The target is a PAAR domain-containing protein from Burkholderia vietnamiensis.

Target sequence: MGRTSCDRDSIFNAGNDHSFAVNACDHPWNRPPKPSRRTYNRRTFVSRRPYIRNADRTNVGGRVEAPERKDMLDGRIAAYEDDPVWCPECNTYGRIGCTGQRLPEYGRGGKRPALADDVCVCECRPYPVLIPSQTTSFSGR

Starting minibinder sequence: PEIYRFYIIFNLGDGDLRIFRFETDDDGNPVVVEISNDADGRPQRRKAEFTPEEAAEVARIIAEAMRHFREYVAALAAR

This is the structural model for those sequences.
Amino acid sequence: MGRTSCDRDSIFNAGNDHSFAVNACDHPWNRPPKPSRRTYNRRTFVSRRPYIRNADRTNVGGRVEAPERKDMLDGRIAAYEDDPVWCPECNTYGRIGCTGQRLPEYGRGGKRPALADDVCVCECRPYPVLIPSQTTSFSGR
Amino acid sequence: PEIYRFYIIFNLGDGDLRIFRFETDDDGNPVVVEISNDADGRPQRRKAEFTPEEAAEVARIIAEAMRHFREYVAALAAR
Repeated sequence: MGRTSCDRDSIFNAGNDHSFAVNACDHPWNRPPKPSRRTYNRRTFVSRRPYIRNADRTNVGGRVEAPERKDMLDGRIAAYEDDPVWCPECNTYGRIGCTGQRLPEYGRGGKRPALADDVCVCECRPYPVLIPSQTTSFSGR
Repeated sequence: PEIYRFYIIFNLGDGDLRIFRFETDDDGNPVVVEISNDADGRPQRRKAEFTPEEAAEVARIIAEAMRHFREYVAALAAR
């Protein structure tokens, strides 16, 4: 499990009447206070985390089962938050839970992409972690 | 200079995911850049141009993400 902390992320303000939670580190739209001097000494560092794709395994032998979609990673369907994950320890399906520090990335359905060390939300404790099968496509930096 | 807000990932075809970042130029005009990584893992950026179909998909992605966020905020306020 990667370390999670509040970093200074940008928040998209796409127009009128959009409500954002501004003070919670766990919200995708949350951002830290922003000084006016944003173009110099500004840095955002988020550790590299490979994207997860269909058929990636968990640390207990489970398997990500991403539904059919156009988004691909080297010929396999890219996985997103809430995609099913078979968990052999629970003998049932869980779902991808996004955790840890990440860039504010969104794909189809407004879902966040699944990243290495995200979890299978199921009855296991601790939750199994997702293991990437490729390392050339990644979030961060 | 720009304000880095968020990224959109998608593609409409059979290729790999494409990553886009919404930025603001010095005049306050919105610009979109595509982010890719070279063989050394170093980010590369190029200006993005969307077809009308791609722009519609990006708009749908943004709207869905905002809806999820609003639902989350509403759930917190109800507690």

All structures and binding outcomes described here were predicted by computation, and none was measured.

## Mutant 1: F6L/N37R/F69Y

The triple swap F6L/N37R/F69Y ranked higher than the starting design, which could not be placed reliably on the target. In the mutant, the binder's loop residue L6 rested against target P104 and Y106, and its helix residue Y69 grazed Y106. Binder R37, on the third strand, lay against target F138 and hydrogen-bonded to the backbone of G140. No swap could be credited alone, and all three were carried forward.

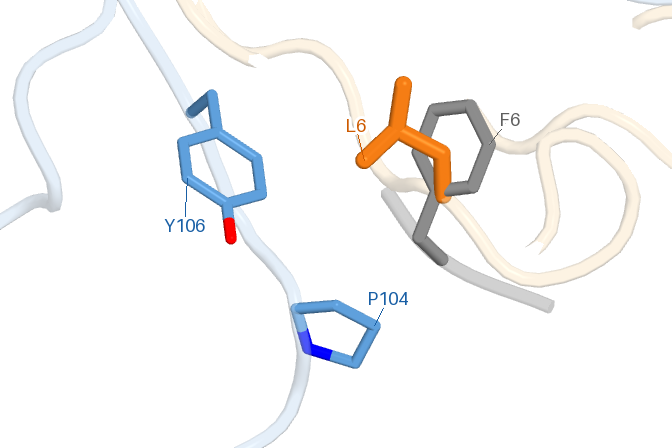
F6L beside target P104 and Y106, with the old side chain gray, the new one orange and target residues blue. Dashes in these pictures mark polar contacts in a single prediction; the text follows the consensus of the predictions, so the two can differ.

## Mutant 2: I9L

With I9L, predicted affinity rose sharply. Both side chains, on the binder's first strand, contacted target Y51, E105 and P113, and the backbone hydrogen bond to target Y106 persisted. The binder settled differently, however: its helix residues A65, M66 and H68 gained contacts with target G110, W29 and K111, respectively, while its N11 lost backbone hydrogen bonds to target D71 and R108. Leucine branches farther from the backbone than isoleucine, which may have allowed a closer fit. This became the best design so far.

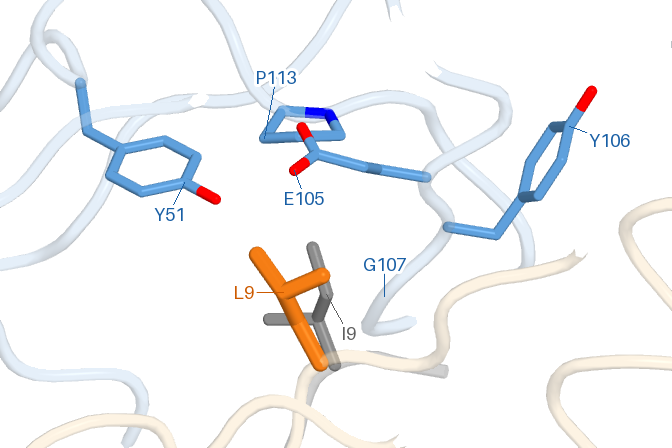
I9L among target Y51, E105, Y106 and P113.

## Mutant 3: R21F

R21F ranked far below the best design so far and was discarded. R21, on the binder's second strand, had made no consistent target contact, and the mutant had no dependable binding position. The contacts did not explain the loss.

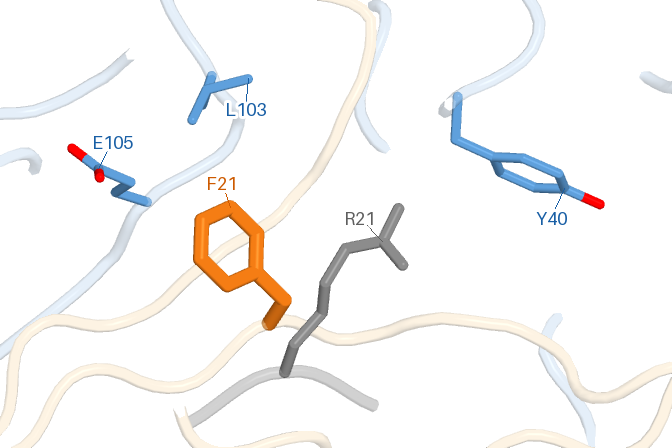
R21F near target Y40, L103 and E105.

## Mutant 4: R37Q

R37Q left computed binding essentially unchanged. The binder moved, and glutamine kept the contact with target F138 but lost the hydrogen bond to the G140 backbone. Neither that bond nor the positive charge seemed essential. With nothing gained, R37 stayed.

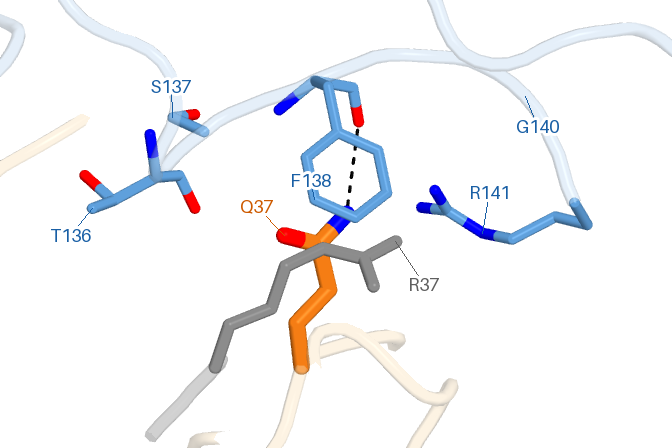
R37Q beside target F138 and G140.

## Mutant 5: L17F/A59D/Y69F

The combination L17F/A59D/Y69F was a much poorer predicted binder and was dropped. Binder loop residue L17 had contacted target D71 and formed a backbone hydrogen bond with M72. On the binder's helix, Y69 had rested against target H27 and W29, while A59 had no regular partner. The mutant could not be placed with confidence. Added bulk, a new charge or the missing hydroxyl could each have been responsible.

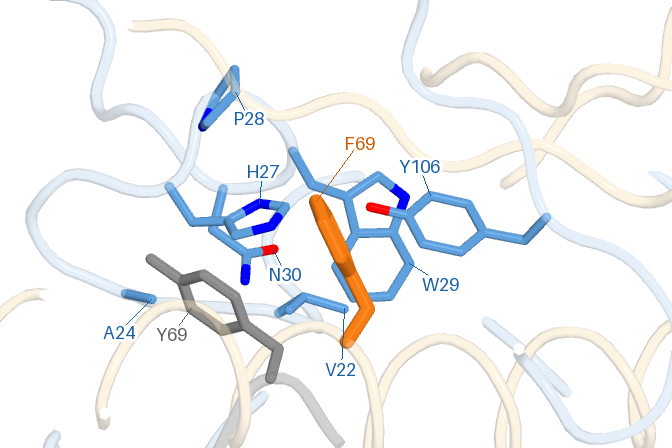
Y69F near target H27, P28, W29 and Y106.

## Mutant 6: L9A

Computed binding went down steeply with L9A. Alanine kept the backbone bond to target Y106, and a backbone hydrogen bond to target Y80 appeared, but leucine's contacts with Y51, E105 and P113 vanished. As the binder shifted, its L17 reached target Y51 and its N11 regained the earlier bonds, while its Y69 left target W29. A methyl group was probably too small to fill the site, and leucine was retained.

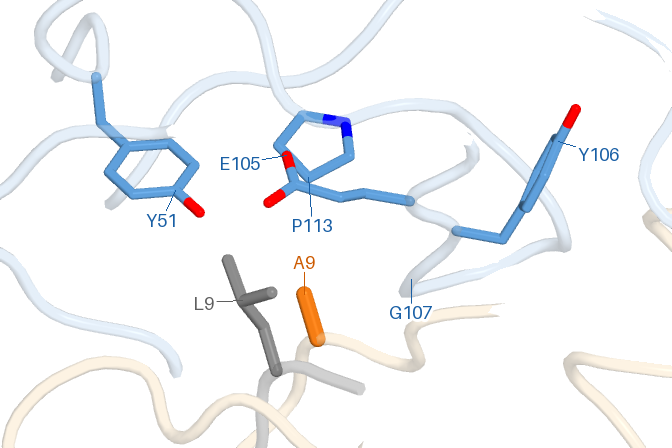
L9A among target Y51, E105, Y106 and P113.

## Mutant 7: D16K

D16K was expected to hurt binding badly. In a binder loop, D16 had lain against target M72 and L73 and hydrogen-bonded to the backbone of D74. Lysine only brushed M72, and the repositioned binder helix traded contacts with target Y106, G110 and K111 for one with R108. A short carboxylate can accept a hydrogen bond from a backbone NH, which lysine cannot, so the swap probably removed an anchor. It was not kept.

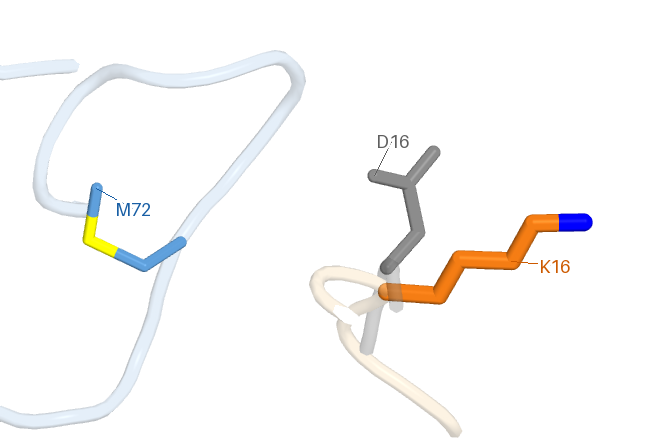
D16K beside target M72.

## Mutant 8: D16L

D16L also ranked far lower than the best design so far. Aspartate's contacts with target M72, L73 and D74 gave way to an uncertain placement of the whole binder. Leucine is close to aspartate in shape but has no polar side-chain atoms, suggesting that hydrophobic contact could not replace the hydrogen bond. D16 stayed.

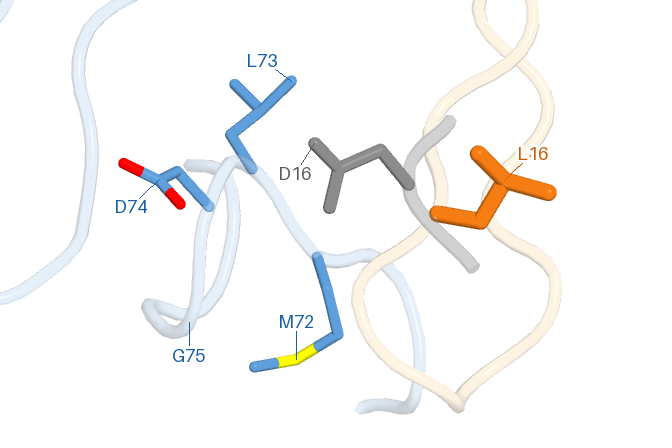
D16L near target M72, L73, D74 and G75.

## Mutant 9: L6R

Predicted affinity fell a long way with L6R. Binder L6 had nestled against the rings of target W29 and Y106, whereas the mutant yielded no trustworthy complex. A long, charged side chain was probably ill suited to this aromatic patch, and the swap was rejected.

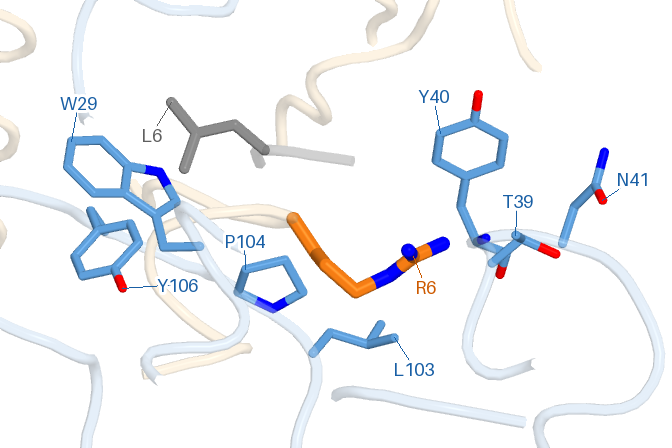
L6R near target W29, P104 and Y106.

## Mutant 10: E2T/I3K/A65V

E2T/I3K/A65V ranked much lower and was set aside. Near the binder's N terminus, position 2 lost a faint contact with target R31, and position 3 had no stable partner before or after. On the helix, A65 had fitted against target W29, Y106 and G110, but valine reached only Y106. Binder I61 left target Y106, binder Y69 left target H27 and W29, and binder D16 came close to the like-charged target D74. Valine may have pushed the helix away, although its effect was not isolated.

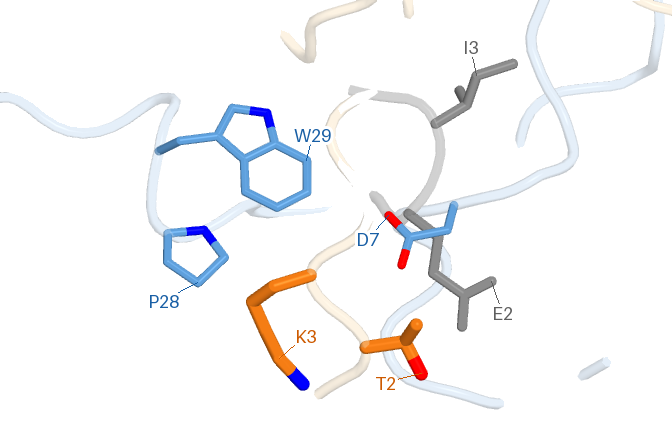
E2T and I3K, with target D7, P28 and W29.

## Mutant 11: F22Y

F22Y made a poorer predicted binder. F22, on the binder's second strand, had no lasting target contact, while tyrosine met target F12 and hydrogen-bonded to N30. The binder moved as well: its I62 reached target F20, but its A65 and H68 lost target G110 and K111. The new hydrogen bond may have come at the expense of the helix's fit, and F22 was retained.

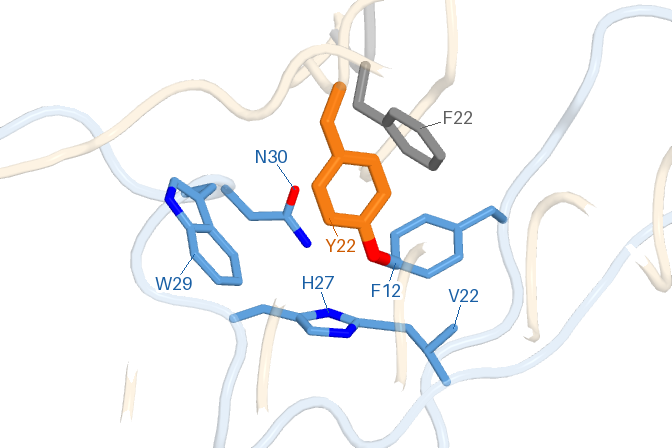
F22Y beside target F12, W29 and N30.

## Mutant 12: L9R

L9R was expected to hurt binding severely and was discarded. Leucine's contacts with target Y51, E105 and P113 were replaced by no credible arrangement of the two proteins. Although arginine might have paired with E105, its length and charge probably made it a poor fit between the tyrosine and proline rings.

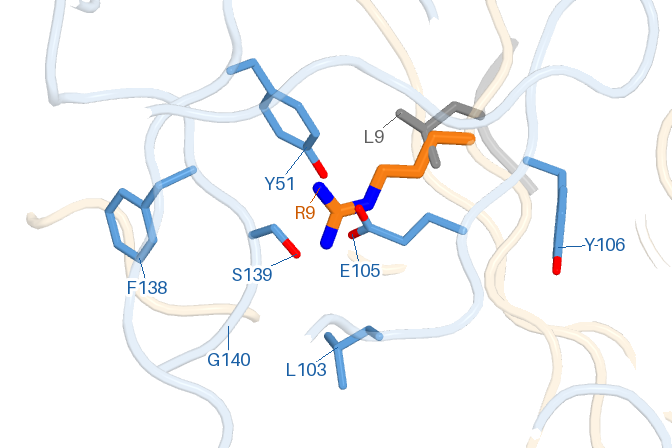
L9R near target Y51, E105 and Y106.

## Mutant 13: D16R

With D16R, computed binding went far down. Where aspartate had held the target's M72 to D74 loop, arginine left the binder without a reliable position. The nearby acidic D74 might seem to invite a positive charge, but the hydrogen bond had been to its backbone. Like lysine and leucine, arginine lacked the acceptor that this site appeared to need, so D16 remained.

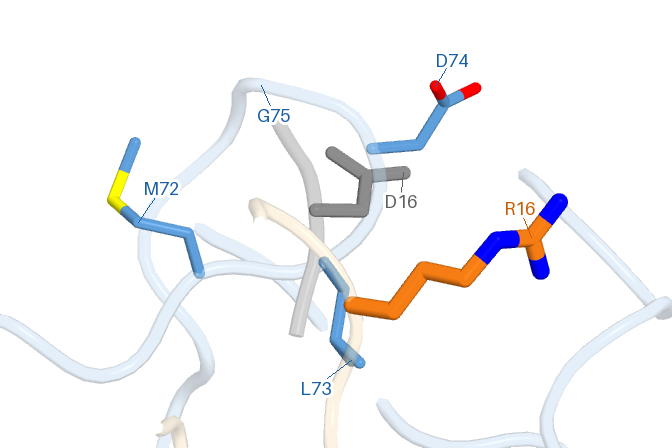
D16R near target M72, L73, D74 and G75.

## Mutant 14: L9W

L9W ranked far below the best design so far. Tryptophan kept target Y51, P113 and the Y106 backbone bond, lost E105, and reached L73 and Y80. Meanwhile, binder A65, M66 and Y69 lost target G110, W29 and H27, respectively. The large ring probably levered the helix out of place. Leucine, which had outranked smaller, larger, charged and β-branched alternatives, was kept.

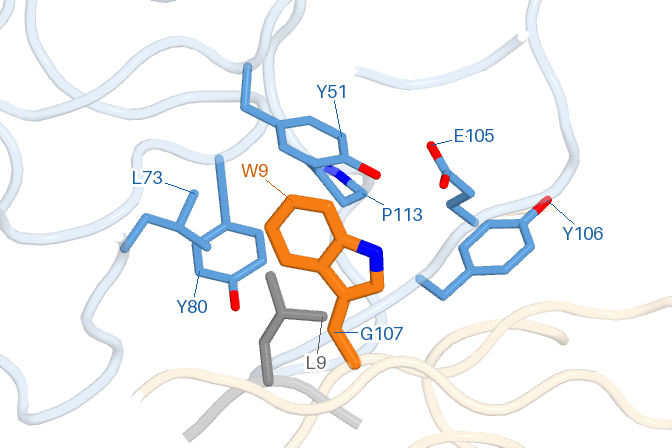
L9W among target Y51, L73, Y80 and P113.

## Mutant 15: H68W

H68W ranked about level with the best design so far. Despite some movement of the binder, tryptophan reproduced this helix position's contacts with target G110 and K111 and its hydrogen bond to the G109 backbone. Both rings carry an NH donor, which may explain the similar result. The swap was not adopted.

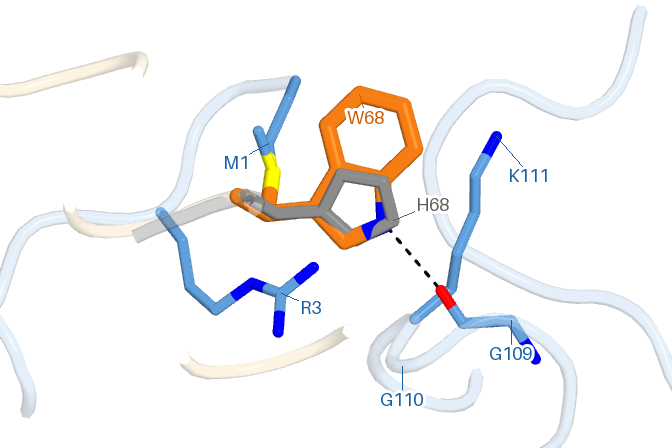
H68W beside target G109, G110 and K111.

## Mutant 16: H68Y

Predicted affinity rose with H68Y. Tyrosine gave up histidine's interactions with target G109, G110 and K111 and only skimmed Y106. In the shifted complex, binder Y4 gained target P32 and P33 and binder F22 gained target W29, while binder Y69 lost target H27. The benefit probably came from this resettling, since tyrosine itself made little contact. The swap was kept.

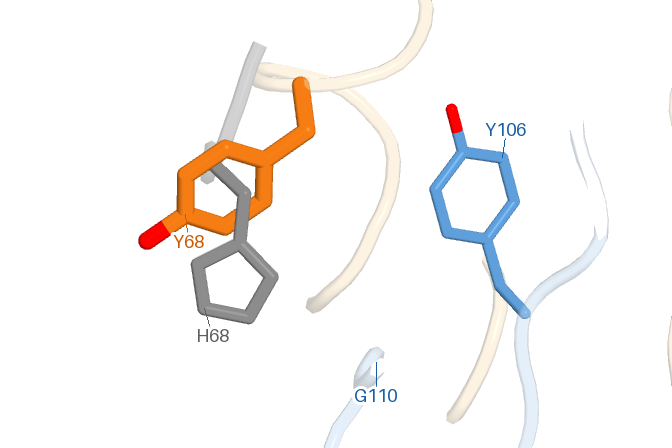
H68Y near target Y106 and G110.

## What the predictions favor

The best design overall was mutant 16, carrying F6L/I9L/N37R/H68Y/F69Y. It ranked far higher than the start, and its interface was predicted with confidence.

Final sequence: PEIYRLYILFNLGDGDLRIFRFETDDDGNPVVVEISRDADGRPQRRKAEFTPEEAAEVARIIAEAMRYYREYVAALAAR

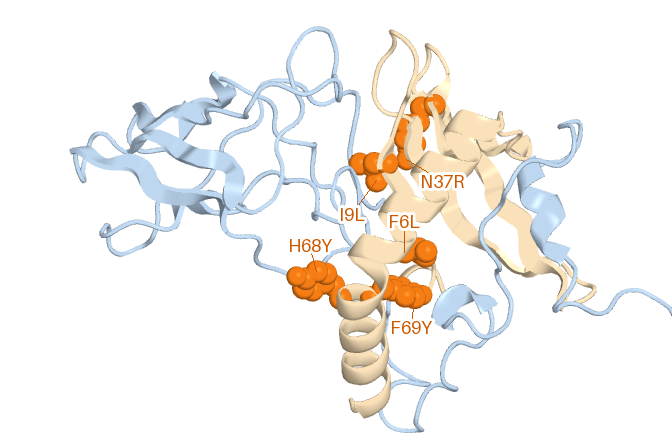
The final complex, with the target pale blue, the binder pale orange and the side chains that differ from the start as orange spheres.

The predictions favored a binder whose first strand paired with the target backbone, through binder Y7 and L9 against target P104 and Y106. Position 9 did best with a medium hydrophobic side chain, leucine, against target Y51, E105 and P113. Position 16 favored aspartate, a short hydrogen-bond acceptor for the target D74 backbone, with neighboring binder L17 bonded to the backbone of target M72.

Target W29 and Y106 drew nonpolar and aromatic side chains, including binder L6, F22, I61, I62, A65, M66 and Y69. The evidence for a small residue at 65 and tyrosine at 69 came only from combined swaps. Position 68 favored tyrosine over histidine or tryptophan, apparently indirectly, and position 37 accepted arginine or glutamine against target F138.

The predictions argued against arginine at binder positions 6 and 9, too little or too much bulk at 9, basic or hydrophobic replacements at 16, phenylalanine at 21 and tyrosine at 22. New local contacts were no guarantee of better predicted binding when the helix lost its own contacts with the target.